# Side-chain swaps in a minibinder against 5-oxoprolinase subunit PxpB

The target is 5-oxoprolinase subunit PxpB from Alphaproteobacteria.

Target sequence: MNRRISYNLTEFGEHGWLAQVKSANDLVAAALFVNAVAGALRHLPGINDAVAGVDSVVLRFDPAVMAASAARKCFEDTLNNTSLTLTPPQRRIDIPVCYGGEYGPDLESLSKRLSFTNDDIIKKHASASYRVLTIGFAPGFMYLGPLDPALHVERLETPRVRVPAGSVGIAGAMTGVYSLSSPGGWRIIGRTPRKLFNPDNDDPFTFSPGDEIRFSPIDEDRFHAMEQGEQ

Starting binder sequence: MTKEEIIEAFEEFLAEIESFKPEFGEKFGGKNKKNIIESILSKFKLDWKEEFPGSEDEELLEEVVEIMKDELIKAFDD

The two are predicted to dock like this:
Amino acid sequence: MNRRISYNLTEFGEHGWLAQVKSANDLVAAALFVNAVAGALRHLPGINDAVAGVDSVVLRFDPAVMAASAARKCFEDTLNNTSLTLTPPQRRIDIPVCYGGEYGPDLESLSKRLSFTNDDIIKKHASASYRVLTIGFAPGFMYLGPLDPALHVERLETPRVRVPAGSVGIAGAMTGVYSLSSPGGWRIIGRTPRKLFNPDNDDPFTFSPGDEIRFSPIDEDRFHAMEQGEQ
Amino acid sequence: MTKEEIIEAFEEFLAEIESFKPEFGEKFGGKNKKNIIESILSKFKLDWKEEFPGSEDEELLEEVVEIMKDELIKAFDD
């Protein structure tokens, strides 16, 4: 019964198809599934690219090699034949976070919105283990889940023009970490002093879909010590 | 955010990631410059709905995508 995922398939751009997963009760399963589908598609002849979001996957095909209907069939076959088996995480990454104040400007309003104390929100957020769902276009943005349902909240009505690098946010069933400064609409509850992007490494972003993430609360003194790096 | 503020923010953001483009392209599986750019743009379109309230504004999204495409073409031509 649960070996087959429900999806909608629509056109995407000039030579592409978009598959949107419909039954996303298990956010991690959906994310790992779409990532696996994208991986399988990338190696097929006539496929220019396959890119996964949190619960969607885009296929781009070469029209000189295959017709749109053939690409759709290939996509459907891959979607229908890919297993929903959850794989265990290969590694665990601990991320220190200073919550609230200037580091988490939305924590106080979130406390009022959800009727939890700041400390209750911090405990709920930091006590969970998260899986990396996908890596964002904003290079190295980590989409993480599942977020405790008690913390589910809509994005900001008016997004921020600039969210500081290291900011930790929540939106819907997800939490996430901004690796670089960028615009964003997530509610920001904390910030990590850890440098998440290392351009001198072979893998500049040291995490991948499926990795396990945990957050460790730190105070402001610790944040500044770590921000200086050598202390 | 106004349309102009969104565009400006993404222009600044693209300037920050310019030094990352070889590693960035590998993450999105492109085979040549054009394919890498299209991979980056495809990922951006998927992420747009997750990042911005009102992600249904298709006209704004397409305008931002064209600006990004132009900036990426310039970056890869260097």
């Amino acid at each position: 019964m649960n070996r087959r995922i429900s999806y909608n398939l629509t056109e995407f751009g000039e030579h592409g198809w978009l598959a949107q997963v419909k039954s996303a009760n298990d956010l991690v399963a959906a994310a790992l599934f779409v990532n696996a589908v994208a991986g399988a598609l990338r190696h097929l002849p006539g496929i220019n690219d396959a890119v996964a979001g949190v619960d969607s996957v885009v296929l781009r095909f070469d029209p000189a090699v295959m017709a749109a209907s053939a690409a759709r069939k290939c996509f459907e076959d891959t979607l229908n034949n890919t297993s929903l088996t959850l794989t265990p995480p290969q590694r665990r990454i601990d991320i220190p976070v200073c919550y609230g104040g200037e580091y988490g400007p939305d924590l106080e309003s979130l406390s009022k919105r959800l009727s939890f104390t700041n400390d209750d929100i911090i405990k709920k957020h930091a006590s969970a283990s998260y899986r990396v769902l996908t890596i964002g276009f904003a290079p190295g943005f980590m989409y993480l889940g599942p977020l405790d349902p008690a913390l589910h909240v809509e994005r900001l009505e008016t997004p921020r023009v600039r969210v500081p690098a290291g900011s930790v946010g929540i939106a819907g069933a997800m939490t996430g970490v901004y690796s670089l400064s960028s615009p964003g609409g997530w509610r920001i509850i904390g910030r990590t002093p850890r440098k998440l992007f290392n351009p001198d490494n072979d893998d500049p972003f040291t995490f991948s879909p499926g990795d396990e993430i945990r957050f460790s609360p730190i105070d402001e003194d610790r944040f500044h010590a770590m921000e200086q790096g050598e202390q | 955010m106004t349309k102009e503020e969104i565009i400006e923010a993404f222009e600044e953001f693209l300037a920050e990631i310019e030094s990352f483009k070889p590693e960035f392209g590998e993450k999105f599986g492109g085979k040549n410059k054009k394919n890498i750019i299209e991979s980056i743009l495809s990922k951006f379109k998927l992420d747009w709905k997750e990042e911005f309230p009102g992600s249904e504004d298709e006209e704004l999204l397409e305008e931002v995508v064209e600006i990004m495409k132009d900036e990426l073409i310039k970056a890869f031509d260097d």

All structures and binding effects described here are computed predictions, not measurements.

## Ile40→Val and Lys43→Met

This design pairs two swaps on binder helix 2. Ile40 rests against the target's Phe137. Lys43 lies along target Gly136 and Phe137 and hydrogen-bonds to Thr134 and the backbone of Ala52 and Ile135.

With both swaps, the binder is predicted to grip the target far worse than the starting design, and neither is kept. No reliable bound arrangement emerges. Methionine lacks lysine's hydrogen-bonding amine, a plausible cause, but the smaller valine may also contribute.

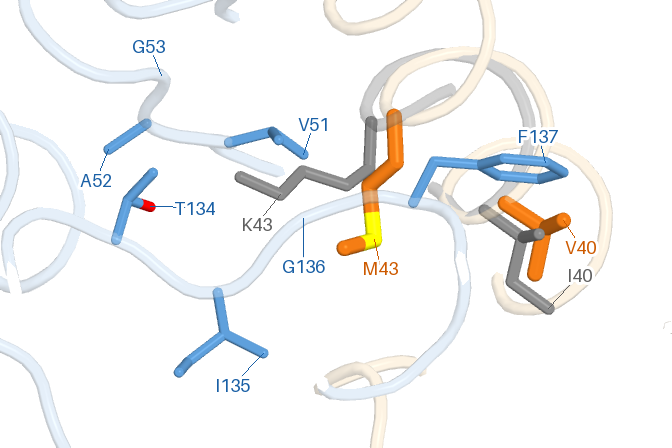
Lys43→Met and Ile40→Val near target Ala52, Thr134, Ile135 and Phe137, with old side chains gray, new ones orange and target residues blue. Dashes in these pictures mark polar contacts in a single prediction; the discussion ignores those that don't recur across predictions.

## Glu23→Tyr

Glu23, on binder helix 1, touches the target's Pro204. Predicted affinity after Glu23→Tyr stands above that of the starting design, and the swap is carried forward.

The tyrosine settles against target Pro139 and Phe197. These nonpolar rings probably suit an aromatic partner better than a carboxylate, enough to outweigh some contacts lost on binder helix 2.

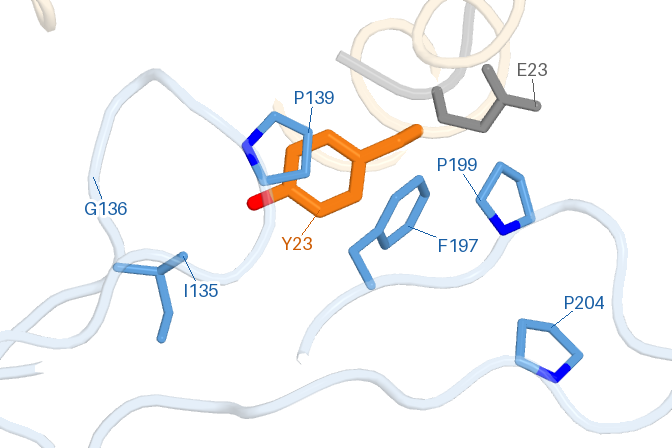
Glu23→Tyr with target Pro139, Phe197 and Pro204.

## Lys27→Asp

Lys27, further along binder helix 1, only grazes target Ile135 and Gly136. The computed verdict on Lys27→Asp is reduced binding relative to the best design so far, so lysine stays.

Aspartate makes no lasting contact with the target. So little is lost directly that the contacts do not explain the result, though a negative charge may be less welcome near the target's backbone carbonyls.

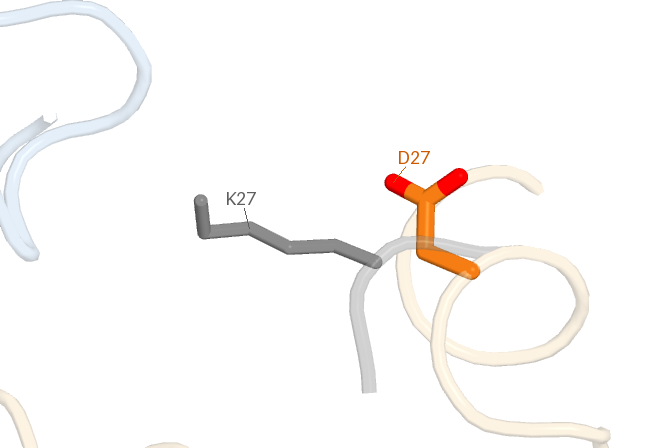
Lys27→Asp, with the old binder overlaid on the new pose and no target residue near enough to draw.

## Ile6→Tyr and Phe10→Tyr

Both swaps lie early in binder helix 1, where Ile6 has no stable target partner and Phe10 touches the target's Pro183. What the pair does to modelled binding is strengthen it, and both tyrosines join Tyr23 in the best design so far.

Tyr6 now reaches target Pro183, while Tyr10 spreads over Phe137, Ser182 and Pro183. Aromatic rings stack well on proline, so fuller coverage of these loops is a likely reason, although neither swap can be credited alone.

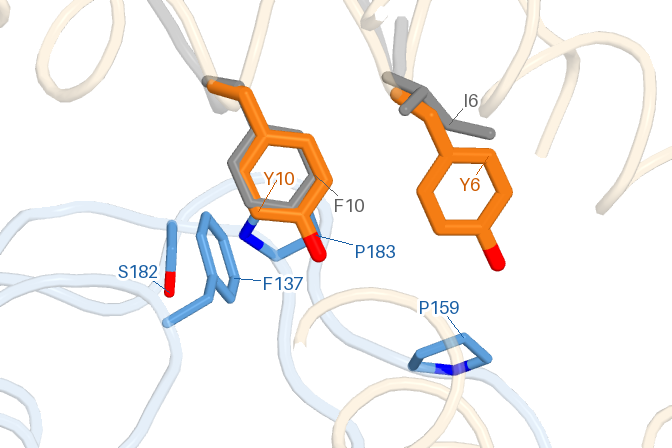
Ile6→Tyr and Phe10→Tyr with target Phe137, Pro159, Ser182 and Pro183.

## Tyr23→Val

The binder's Tyr23 lies against target Pro139 and Phe197. With valine in its place, the binder is expected to hold the target less well than the best design so far, and the swap is dropped.

Val23 touches only target Pro204, as the original glutamate did. A short branched side chain apparently cannot reach the surface that the ring covers.

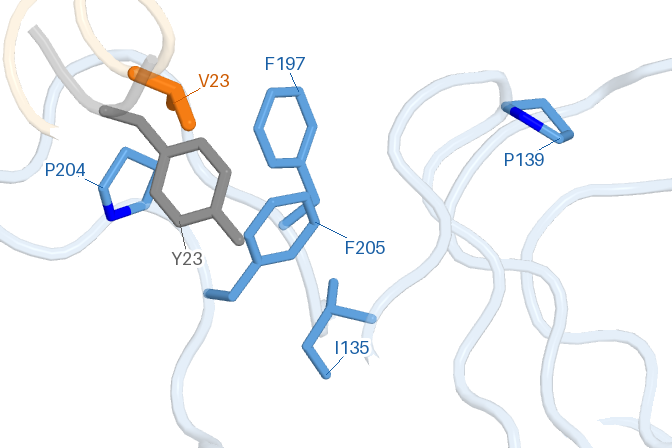
Tyr23→Val with target Pro139, Phe197 and Pro204.

## Tyr23→Leu and Ser42→Gln

Here leucine replaces the binder ring that meets target Pro139 and Phe197. On helix 2, glutamine replaces Ser42, which just brushes target Phe12, Val51, Val58 and Arg60. Computed affinity after these swaps falls below that of the best design so far, and neither is retained.

Leu23 contacts target Pro204 and Phe205 instead, while Gln42 leans on target Phe12 and hydrogen-bonds to Arg60. Losing the ring would fit the valine result, but the effect of Gln42 cannot be separated out.

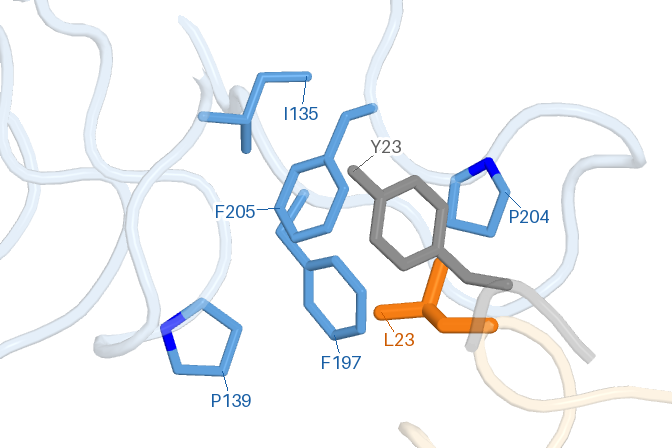
Tyr23→Leu with target Pro139, Phe197, Pro204 and Phe205.

## Phe13→His

Phe13, midway along binder helix 1, sits against target Phe137, Ala138 and Leu180. The predicted verdict on Phe13→His is weaker binding, so the best design so far is unchanged.

Histidine keeps target Leu180, touches Ser182 and hydrogen-bonds to the Ser181 backbone, but leaves Phe137 and Ala138. The binder's Tyr6 and Tyr10 also lose contacts. The new hydrogen bond seems a poor trade for this packing.

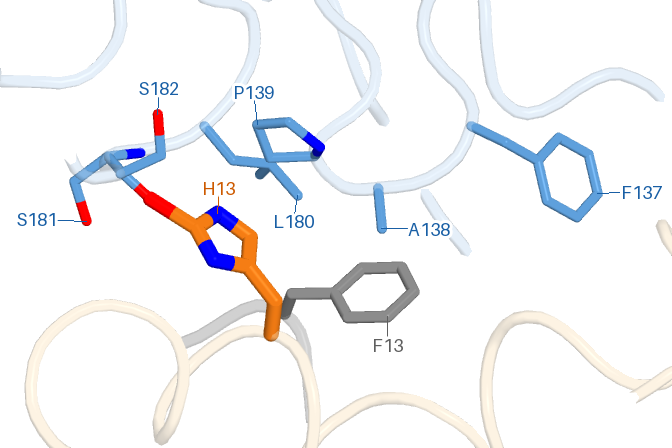
Phe13→His with target Phe137, Ala138, Leu180, Ser181 and Ser182.

## Asn35→Phe

Asn35, on binder helix 2, touches target Asn48 and hydrogen-bonds to its backbone and to Arg60. The expected effect of Asn35→Phe is to weaken binding, and asparagine is retained.

Phenylalanine still touches target Asn48, but the hydrogen bonds disappear. This polar site probably needs a group that can donate and accept them, as an amide does.

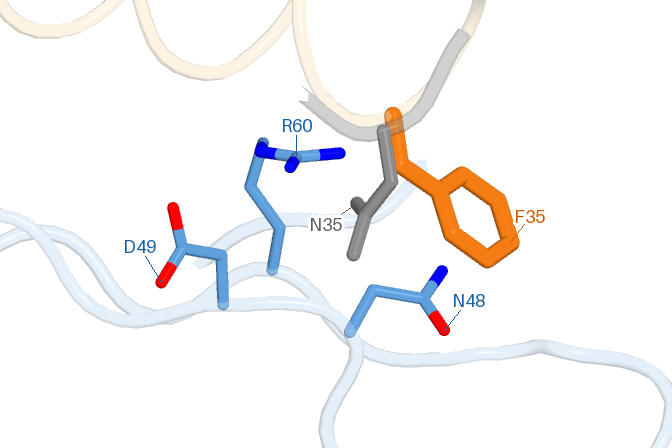
Asn35→Phe with target Asn48, Asp49 and Arg60.

## Tyr23→Lys and Leu46→Phe

The binder's Tyr23 covers target Pro139 and Phe197, and Leu46 on helix 2 meets target Val58. With lysine and phenylalanine at these positions, the modelled grip is far worse than that of the best design so far, and both swaps are discarded.

The binder has no dependable placement from which to read contacts. Lysine may suit the nonpolar patch poorly, phenylalanine may crowd the target strand, or both.

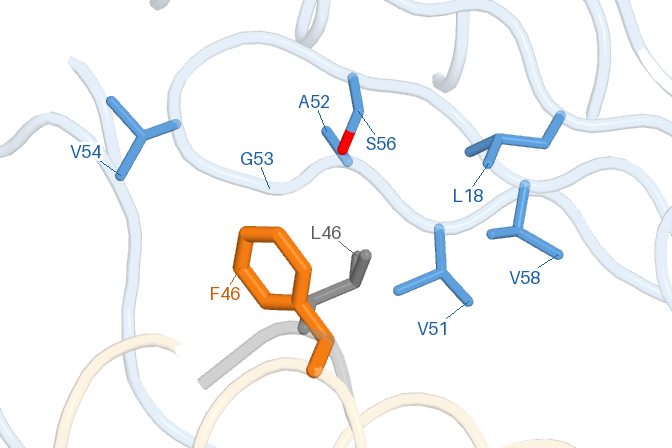
Leu46→Phe with target Leu18, Val51, Ala52 and Val58.

## Asp47→Glu and Pro53→Asp

Asp47, on binder helix 2, touches target Phe137 and Tyr143 and hydrogen-bonds to the Phe137 backbone. Pro53, in the following binder loop, touches target Arg155. Predicted affinity after these swaps stands above that of the best design so far, and both are carried forward.

Glu47 keeps the backbone bond, reaches target Gly136 and adds a hydrogen bond to Tyr143, probably thanks to its extra methylene. Asp53 stays against target Arg155, where opposite charges may help, though no salt bridge appears. Elsewhere, binder Tyr23 gains a hydrogen bond to the target's Gly136 backbone. Each swap's share of the gain is unknown.

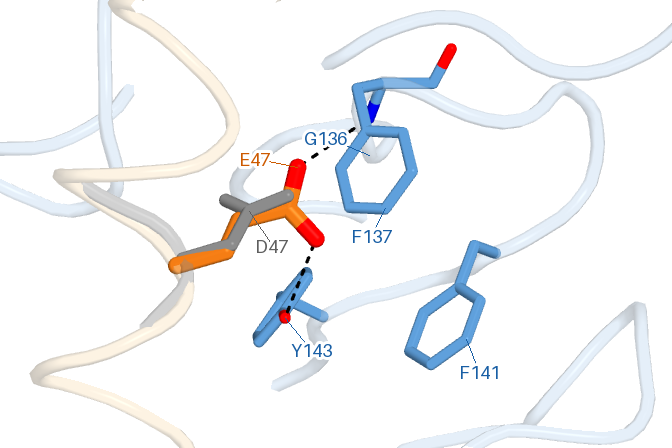
Asp47→Glu with target Gly136, Phe137, Phe141 and Tyr143.

## Glu47→Leu and Glu51→Gln

This design removes two charges from binder helix 2. Glu47 hydrogen-bonds to target Tyr143 and the Phe137 backbone, and Glu51 to target Tyr178 and the Gly185 backbone. The computed verdict is greatly reduced binding, so both glutamates stay.

Leu47 fits among target Gly53, Thr134, Gly136 and Tyr143 without hydrogen bonds, whereas Gln51 bonds to target Tyr143, Tyr178 and, through its backbone, Gly185. That makes position 47 the likelier cause, without isolating it.

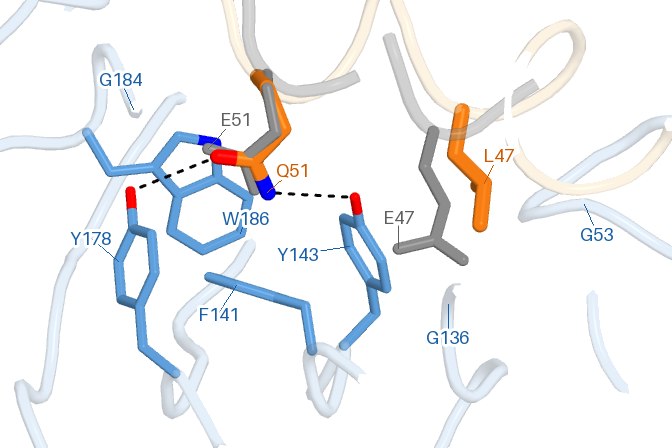
Glu47→Leu and Glu51→Gln with target Gly53, Gly136, Phe141, Tyr143 and Tyr178.

## Glu47→Tyr

Here the only binder residue changed is Glu47, the partner of target Gly136, Phe137 and Tyr143. What Glu47→Tyr does to predicted binding is weaken it sharply, and the swap is set aside.

Tyrosine packs broadly and hydrogen-bonds to target Thr134 and the Ala52 backbone, but the bonds to Phe137 and Tyr143 vanish and the binder shifts on the target. Taken with the leucine design, this suggests that a well-placed carboxylate matters more here than bulk.

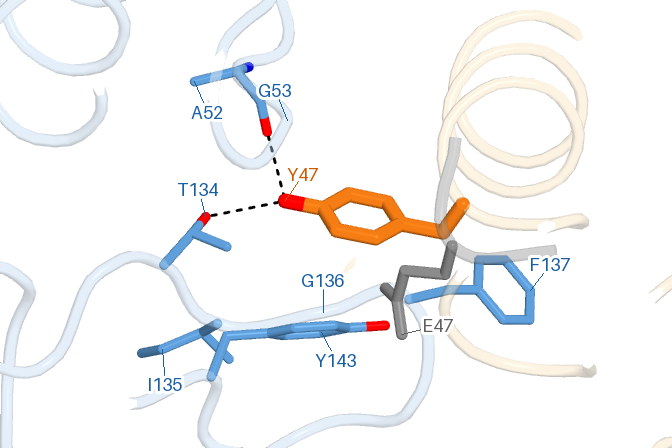
Glu47→Tyr with target Ala52, Thr134, Phe137 and Tyr143.

## Phe20→Ile and Glu56→Asp

Phe20, on binder helix 1, nestles among target Pro139, Leu180 and Phe197, and Glu56, in a binder loop, touches target Pro159. With both swaps, the binder is predicted to grip far worse than the best design so far, and neither is kept.

Ile20 retains target Pro139 and Phe197 but misses Leu180, and Asp56 has no steady partner. Binder Pro22 and Tyr23 also lose contacts. Removing the ring may loosen this end of helix 1, though the shorter acid could share the blame.

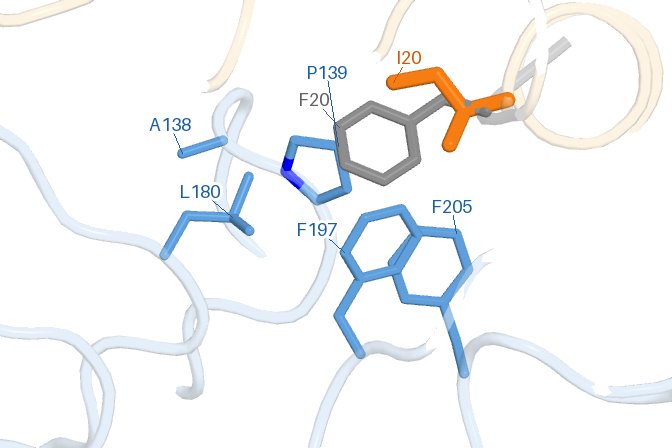
Phe20→Ile with target Pro139, Leu180 and Phe197.

## Lys43→Met

The binder's Lys43 runs past target Val51, Gly136 and Phe137 and hydrogen-bonds to Thr134 and the backbone of Ala52 and Ile135. Modelled affinity after Lys43→Met alone stands far below that of the best design so far, so lysine remains.

Methionine preserves the packing but none of those hydrogen bonds, which points to the amine as the essential feature. The same loss may explain the earlier design that combined this swap with Ile40→Val.

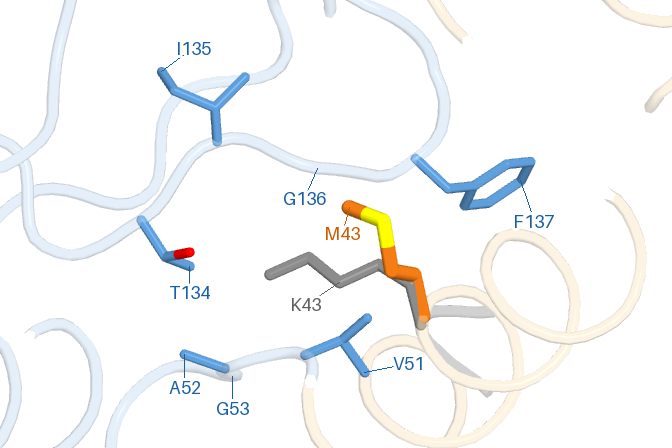
Lys43→Met with target Val51, Ala52, Thr134, Ile135 and Phe137.

## Phe13→Val

The binder's Phe13 spans target Phe137, Ala138 and Leu180. The predicted verdict on Phe13→Val is reduced binding, and phenylalanine is kept.

Valine touches target Leu180 and Ser182 but, like histidine, gives up Phe137 and Ala138, and binder Tyr10 again loses contacts. The position appears to need both size and nonpolar character.

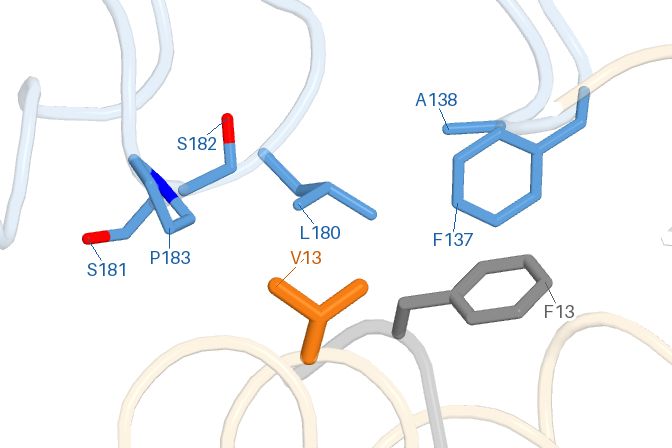
Phe13→Val with target Phe137, Ala138, Leu180 and Ser182.

## The resulting design and what PxpB wants from a binder

The best design overall carries Ile6→Tyr, Phe10→Tyr, Glu23→Tyr, Asp47→Glu and Pro53→Asp. It is predicted to bind far better than the starting design, through a confidently modelled interface.

Final binder sequence: MTKEEYIEAYEEFLAEIESFKPYFGEKFGGKNKKNIIESILSKFKLEWKEEFDGSEDEELLEEVVEIMKDELIKAFDD

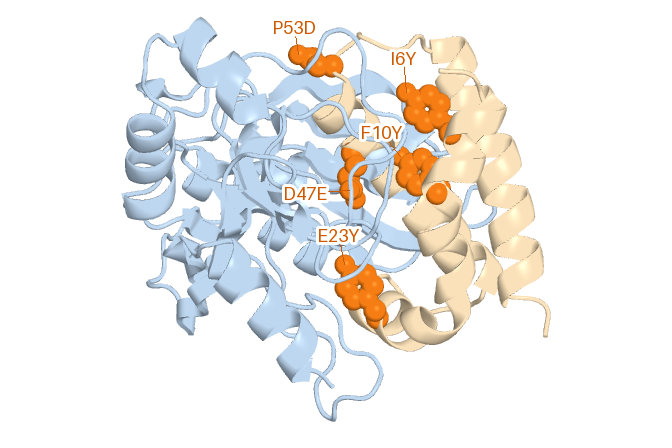
The whole final complex, with the target pale blue, the binder pale orange and side chains that differ from the start as orange spheres.

On binder helix 1, the predictions favor aromatic side chains. Tyr6 and Tyr10, tested together, cover target Pro183, and Phe13 spans target Phe137, Ala138 and Leu180. Phe20, changed only in a pair, lies on target Pro139, Leu180 and Phe197. Tyr23 ends up against target Ile135, Ala138, Pro139 and Phe205, with a hydrogen bond to the Gly136 backbone.

On binder helix 2, they favor polar groups that bond to the target's backbone: an amide at 35 for Asn48, a lysine at 43 for Ala52 and Ile135, and a carboxylate at 47 for Phe137. The best version tried has Glu47 together with Asp53.

The predictions argue against smaller or more polar replacements for the binder's rings at 13 and 23, against aspartate at 27, and against trading the polar groups at 35, 43 and 47 for hydrophobic or aromatic ones, even where the replacement still fits against the target.